The target is a cyanovirin-N domain-containing protein from the fungus Coleophoma, and the sequence shown may be just one domain of it.

Target sequence: MRSFAFTVATILSTLALSQADGGFYTACDPSTFSYQRNYTGRLGFSVTLHGWLSGECEAADGTYTNSTVDLSSCIMNNDANLSWKANGSFVNTCQCDIASLPQLCCTCDTATNAEKSGVCIDLNDQVASMGGQLGCPNVSS

The site combines strands, a loop and a short stretch of helix. Facing it is a helical minibinder of 80 residues.

Starting binder: NPDKANANIAYVVISNYIKSDKEYTEEEIKEIAEEIKLGLKLLIKGKRIDDAKSFFNALKTKKNLRGVYDILLESEFTVQ

Here is the predicted structure of the unmutated complex.
Amino acid sequence: MRSFAFTVATILSTLALSQADGGFYTACDPSTFSYQRNYTGRLGFSVTLHGWLSGECEAADGTYTNSTVDLSSCIMNNDANLSWKANGSFVNTCQCDIASLPQLCCTCDTATNAEKSGVCIDLNDQVASMGGQLGCPNVSS
Amino acid sequence: NPDKANANIAYVVISNYIKSDKEYTEEEIKEIAEEIKLGLKLLIKGKRIDDAKSFFNALKTKKNLRGVYDILLESEFTVQ
């Protein structure tokens, strides 16, 4: 009688893949970071606004490489409250800077079309460097 | 409010033109003039008249965009 039941099925646990939350601020060189709002398209047709966070992050080989992420794909403004949301398009209603990095601090429109300043979100909560590539891997829709 | 959103988009587009020192061809200047004219109208419709005035005056003094300013004047475009 031999008990060789192996928990091979337990190796299928996907635990590690969901642990890439945030952490860019220690994985990258904060002194190299910039934030720029720009656009693609043309007025009168289709215009998409972008909120580019760029900086140098440690790649898998240990060298630092430049990477960018469009924070507009990661953050939503809801009544002058910033939250993590896929394709949240917060740049349409917020003007921001990174003077207090890892905070992104903005002046945003409220639901009543007023403006509120001092609206901040800690980018280190969800912005990660994945082998030197900036992203928001765990932000859901 | 679509007017506020459109004014914000117009602000971003025009401010990017103002920040750039890129040299443009005559054909590009004509296209940019049409785009900036629309953007100034969107700013005004969105109640951002002071921004529209500031941008219009900036076009006058910016070398790479002076052609845009001249086209707008020839079309009798004004900002109140």

On the target, the strands supply R37, N38, Y39, V47, L49, Q95, D109, N113 and E115, the loop supplies G41 through G44, and the helix supplies N92 and T93. Every swap is in the binder, and each design is compared with the parent, the best design up to that point. All structures and binding effects described here are computed predictions, not measurements.

Is V12->I harmful or helpful to the complex with the target?

Result: Neither; it is predicted to be roughly neutral, so the parent stays. In the binder's first helix, V12 rests against target R37, N38 and L49. Isoleucine keeps R37 and L49 but loses N38. Both side chains are branched and nonpolar, and the extra carbon appears to add nothing useful.

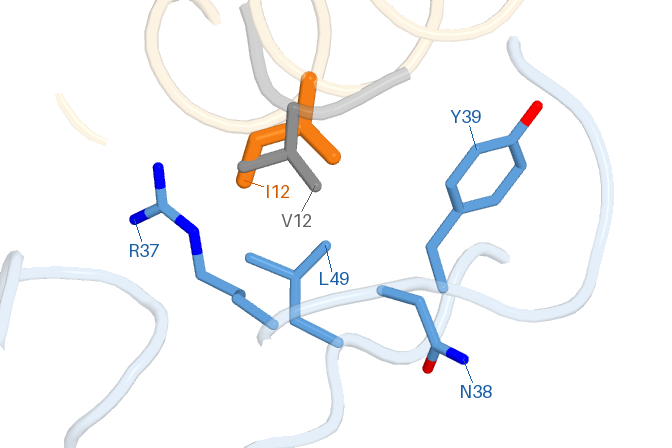
V12->I beside target R37, N38, Y39 and L49, with the old side chain gray, the new one orange and target residues blue. Throughout, dashed lines are the polar contacts of just the one model drawn; the discussion ignores those that don't recur across predictions.

How would you characterise the effect of S15->E on binding?

Result: Favourable: predicted binding improves, and this design becomes the parent. S15, in the first helix, has no lasting contact with the target. Glutamate is longer and negatively charged, and it forms a salt bridge with target R37. That new charge pair probably explains the gain.

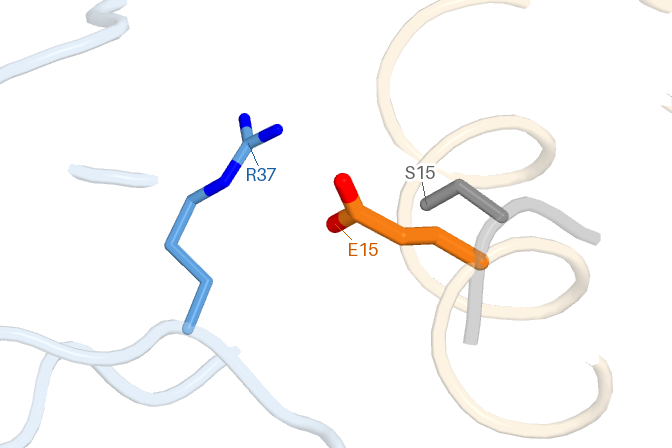
S15->E shown with target R37.

Does the design with K4->Y, V13->Y, E31->Q and L38->Q bind more tightly or more loosely than the parent?

Result: Far more loosely, by prediction, and the parent stays. In the first helix, Y4 gains a hydrogen bond to the backbone of target N113 but gives up lysine's salt bridges with target D109 and E115. Y13 keeps target Y39 and L43, reaches R42 and V47, and hydrogen-bonds to the L43 backbone.

In the second helix, Q31 loses the salt bridge with target R42, Q38 puts a polar group against target L43, and binder E35 loses its hold on L43. Lost charge pairs and crowding at the loop could both matter, but no swap can be singled out.

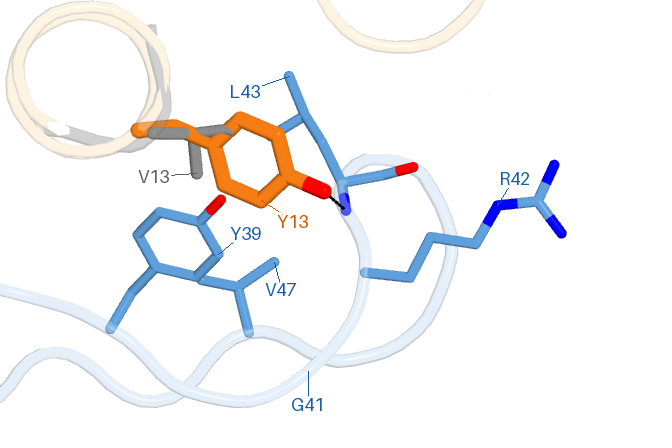
V13->Y among target Y39, G41, R42, L43 and V47.

Is N8->D harmful or helpful to the complex?

Result: Harmful in the prediction, so it is dropped. N8, in the first helix, hydrogen-bonds to the backbone of target N92. Aspartate has a similar shape but lacks the amide donor, loses that bond, and brings negative charge near target D109. Repulsion may shift the binder, since its N1, K4 and L42 also lose close contact with target N113, D109 and L43, respectively.

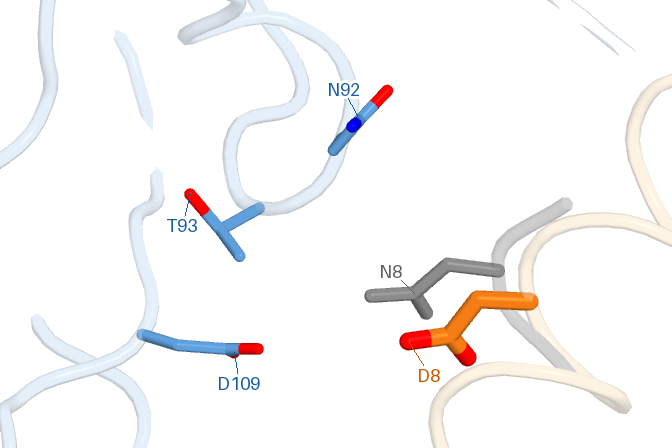
N8->D near target N92, T93 and D109.

What is the effect of N8->A on binding?

Result: Unfavourable: predicted binding suffers, and N8 stays. Alanine only grazes target N92 and cannot make the side-chain hydrogen bond. Binder K4 also loses its salt bridge with target E115. Because alanine is uncharged, this suggests that the amide is valuable in itself, beyond avoiding repulsion.

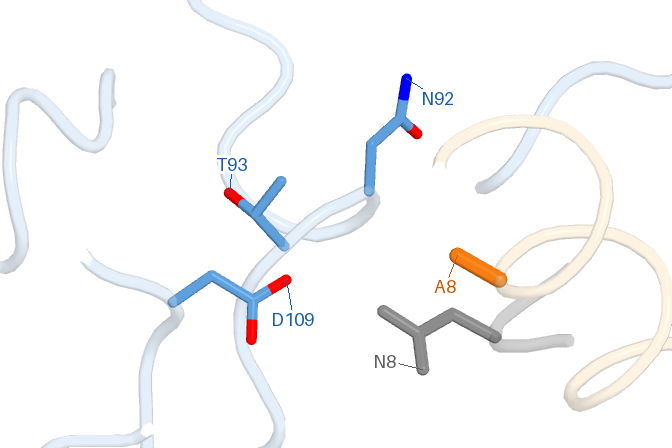
N8->A near target N92, T93 and D109.

Does the design with N1->L, K19->A, K22->E and E31->D bind more tightly or more loosely?

Result: More tightly, according to the prediction, and all four swaps pass into the new parent. At the binder's tip, L1 gives up the contact and backbone hydrogen bond that N1 makes with target N113. Position 19 in the first helix and position 22 in the following loop do not engage the target before or after. D31 trades the salt bridge with target R42 for a hydrogen bond through the backbone. These contacts do not explain the gain, and no single swap can take the credit.

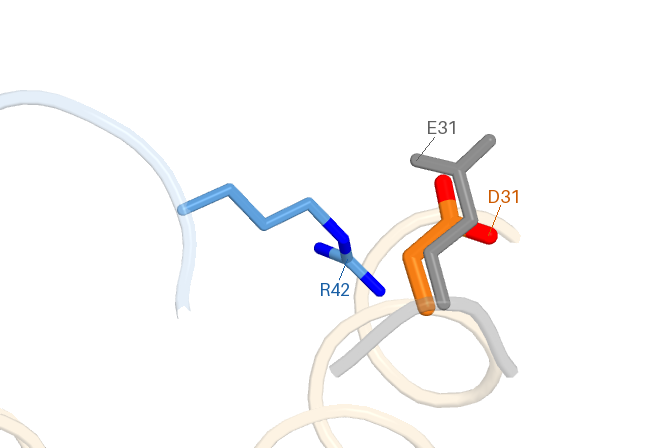
E31->D beside target R42.

Is A10->Q harmful or helpful to the complex?

Result: Very harmful in the prediction, and the parent stays. A10, in the first helix, only brushes target L43. With glutamine, the binder can no longer be placed reliably on the target, so the new contacts are unknown. A plausible inference is that a larger side chain has no room here, either against the target loop or within the binder's own fold.

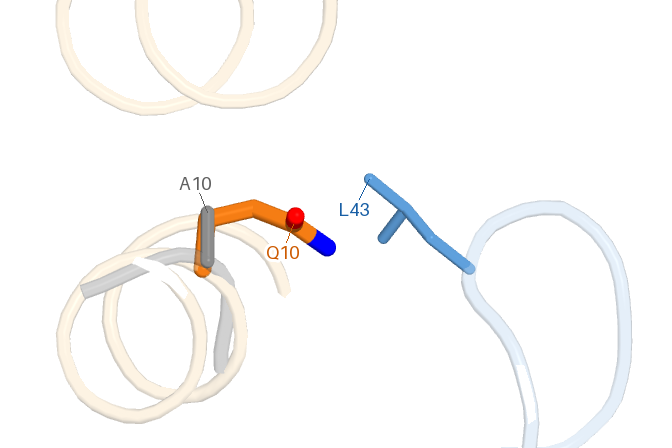
A10->Q beside target L43.

How would you characterise the joint effect of N8->D, V12->M, Y17->L and L38->V?

Result: Strongly unfavourable: predicted binding suffers badly, and none is kept. In this parent, N8 hydrogen-bonds to target D109 as well as the N92 backbone. V12 lies against target R37, N38 and L49, Y17 skims target Y39, and L38 leans on target L43. The new design has no dependable modelled placement. N8->D is a suspect from its earlier showing, but the other swaps reshape nonpolar surfaces and may contribute.

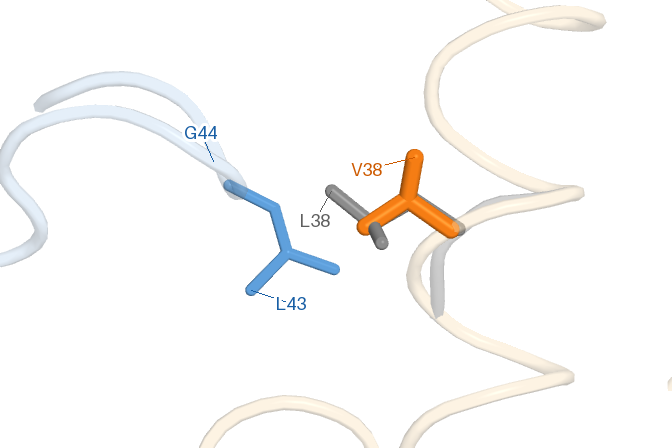
L38->V with target L43 and G44, the design overlaid on the parent's pose.

Does the design with A10->L, E15->P, E35->Q and L38->F bind more tightly or more loosely?

Result: Far more loosely, by prediction, so the parent stays. The binding arrangement is again too uncertain to read. Leucine and phenylalanine add bulk at positions beside target L43. Proline removes the charge that pairs with target R37 and tends to disrupt a helix, while glutamine removes the charge that E35 offers target R42. Their shares of the loss cannot be separated.

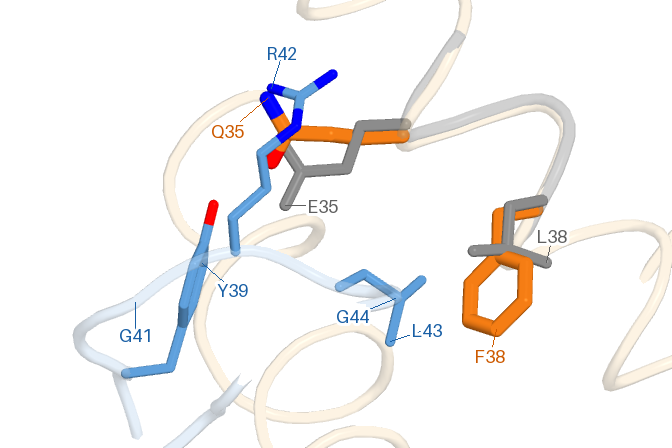
E35->Q and L38->F with target Y39 and G41 through G44, the design overlaid on the parent's pose.

Is A5->L harmful or helpful to the complex?

Result: Helpful in the prediction, and this design becomes the parent. A5, early in the first helix, makes no regular contact with the target. Leucine reaches target N92 and settles against it. Even a polar residue offers surface for close packing, and covering it is the likely benefit. Leucine also suits a helix well.

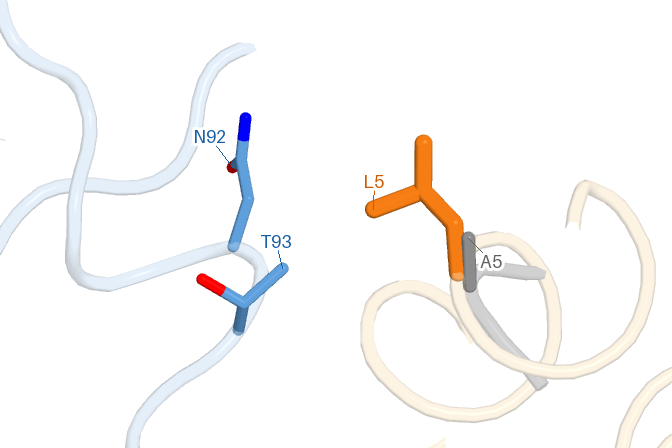
A5->L beside target N92 and T93.

What is the joint effect of L1->G, K4->L, E15->L and E35->A?

Result: Strongly unfavourable: predicted binding falls sharply, and the parent stays. L4 still touches target N113 but loses the salt bridges with D109 and E115. L15 no longer engages target R37. A35 loses target R42 and the hydrogen bond to the L43 backbone, and binder D31 also lets go of R42.

New hydrogen bonds, from the backbone of binder G1 to target N113 and from binder Y17 to target Y39, do not compensate. Removing charge pairs across the site is the likely cause, though no swap is isolated.

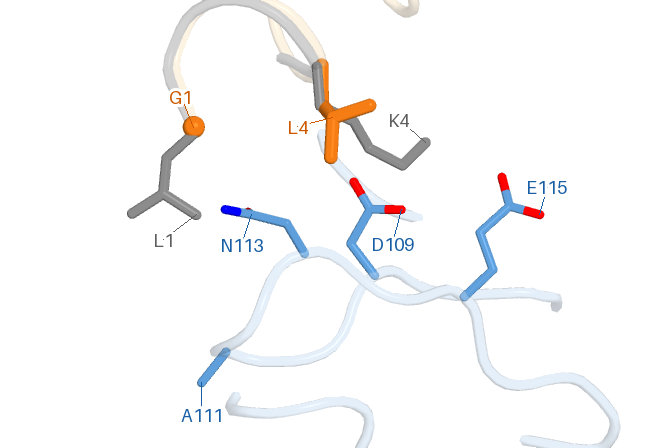
K4->L and L1->G near target D109, A111, N113 and E115.

Does N8->D, made alone in the current parent, give tighter or looser binding?

Result: Much looser binding is predicted, and N8 stays. Aspartate forfeits the hydrogen bonds to target D109 and the N92 backbone, and again sets one acid beside another. The penalty is larger than before, perhaps because this parent also has the bond to D109 to lose.

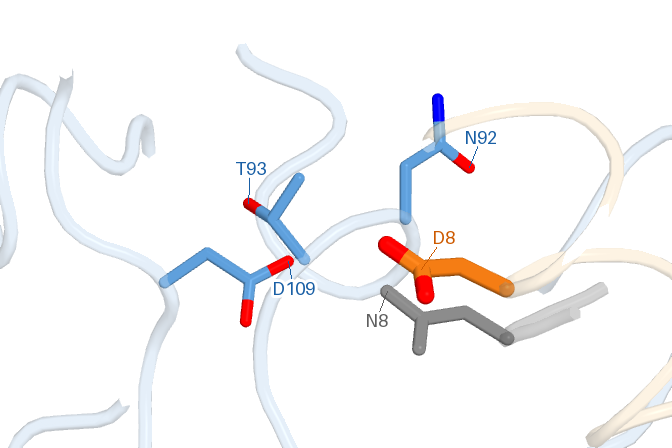
N8->D in the current parent, near target N92, T93 and D109.

Is V13->F harmful or helpful to the complex?

Result: Very harmful in the prediction, so it is dropped. Phenylalanine touches target Y39 and L43, just as valine does. The losses appear in the binder's second helix: D31 loses its backbone hydrogen bond to target R42, and E35 loses its close fit against R42 and its hydrogen bond to the L43 backbone. The ring may wedge that helix away from the target loop, which would also fit the disturbance of E35 in the design containing V13->Y.

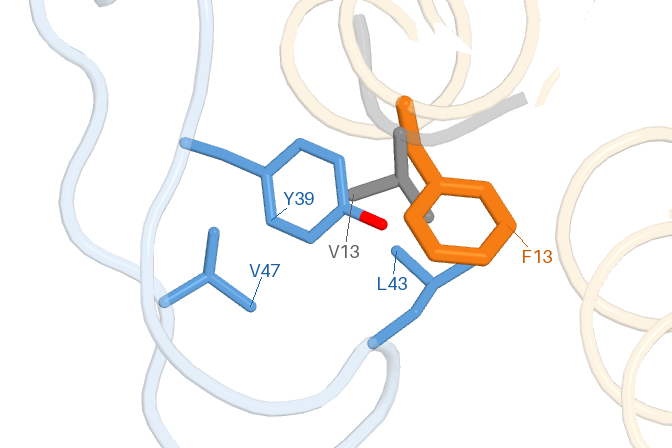
V13->F among target Y39, L43 and V47.

How would you characterise the effect of E35->K?

Result: Neutral: predicted binding is essentially unaltered, and the parent keeps E35. Lysine still lies against target R42, now positive beside positive, and gives up the salt bridge and the contacts with target L43. Binder K4 also loses its close fit against target E115. However, binder D31 exchanges its backbone hydrogen bond for a salt bridge with R42. That replacement may explain why reversing the charge is tolerated.

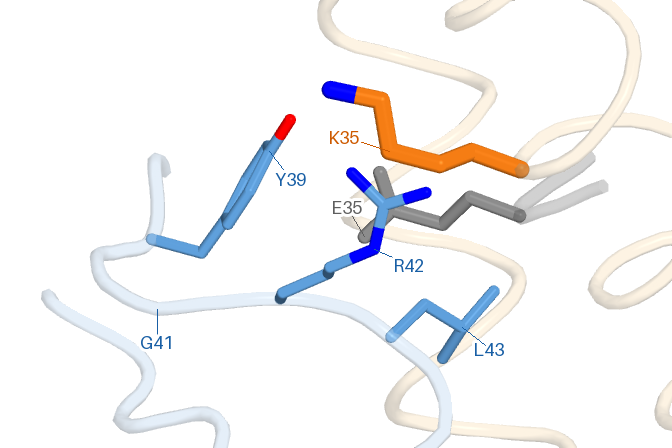
E35->K near target Y39, G41, R42 and L43.

Does the design with K4->R, A10->R, E34->D and G39->V bind more tightly or more loosely?

Result: Far more loosely, by prediction, with no trustworthy placement on the target, so the parent stays. R4 retains the charge that lysine presents to target D109 and E115, and D34 shortens an acid that only grazes target R42. Binder A10 and G39 are tiny residues at the edge of target L43, and both become bulkier. Crowding is plausible given A10->Q, but the cause is not isolated.

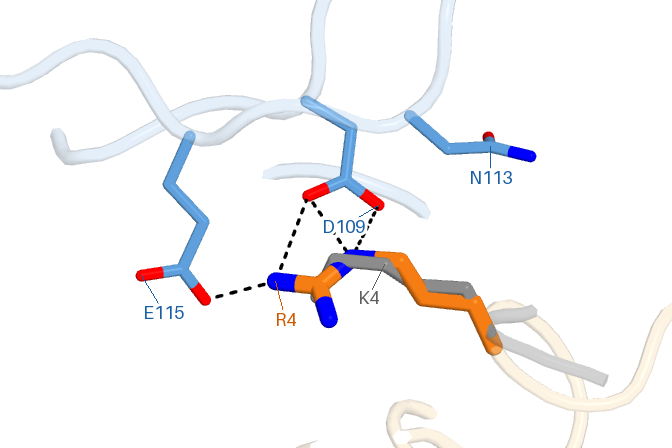
K4->R near target D109, N113 and E115.

Is E74->D harmful or helpful to the complex?

Result: Neither; it is predicted to be roughly neutral and is not kept. Position 74 is in the binder's fourth helix, where neither acid engages the target. Binder K4 loses its close fit against target E115, with little apparent consequence. A conservative swap away from the site has little to alter.

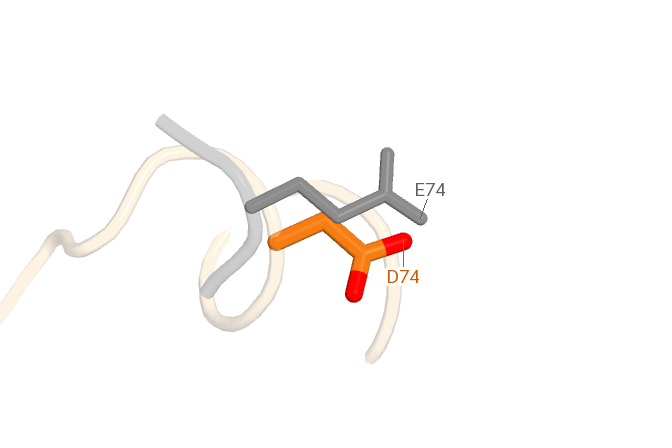
E74->D, with no target residue near enough to be drawn.

What is the effect of L5->K on binding?

Result: Unfavourable: predicted binding suffers, and L5 stays. Leucine sits snugly against target N92, whereas lysine hardly reaches it, and binder K4 again loosens against target E115. Together with the alanine comparison, this suggests that the position benefits from nonpolar bulk and that length alone is insufficient.

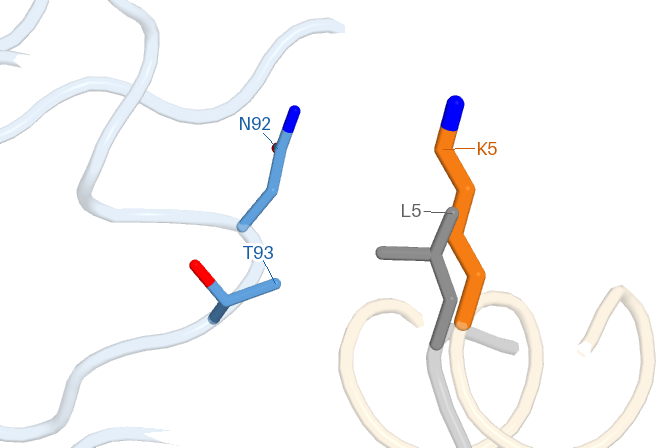
L5->K beside target N92 and T93.

The best design overall is the one produced by A5->L, which also carries S15->E, N1->L, K19->A, K22->E and E31->D. It is predicted to bind far better than the starting binder, and its interface is modelled with confidence.

Final binder: LPDKLNANIAYVVIENYIASDEEYTEEEIKDIAEEIKLGLKLLIKGKRIDDAKSFFNALKTKKNLRGVYDILLESEFTVQ

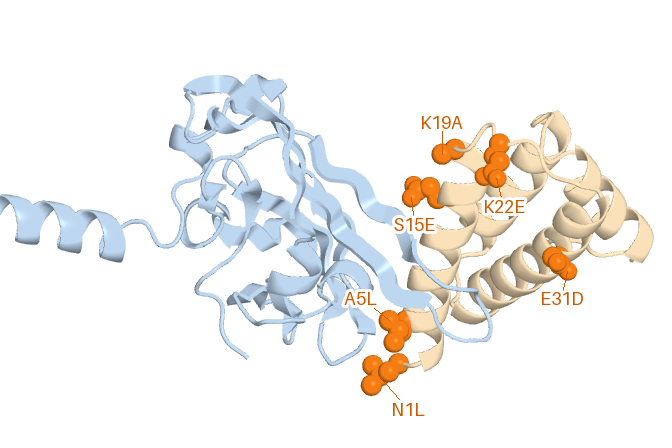
The whole final complex, with the target pale blue, the binder pale orange and side chains that differ from the start as orange spheres.

For this target, the predictions favor a compact nonpolar centre bordered by matched polar groups. Binder I9 covers target V47 and L49, V12 meets R37, N38 and L49, and V13 meets Y39 and L43, with binder N16 resting against target N38 and Y39. Isoleucine serves about as well as valine at position 12. From the second helix, binder L38 and L42 close around target L43.

Around that centre, the predictions favor leucine at binder position 5 against target N92, asparagine at 8 for hydrogen bonds to D109 and the N92 backbone, and glutamate at 15 opposite R37. Binder K4 pairs with target D109 and E115, although it is never swapped alone. Binder D31 and E35 attend to target R42, with some flexibility as to which supplies the salt bridge.

The predictions argue against aspartate or alanine at binder position 8, lysine at 5, an aromatic ring at 13, enlarging A10, and stripping away several charge pairs at once.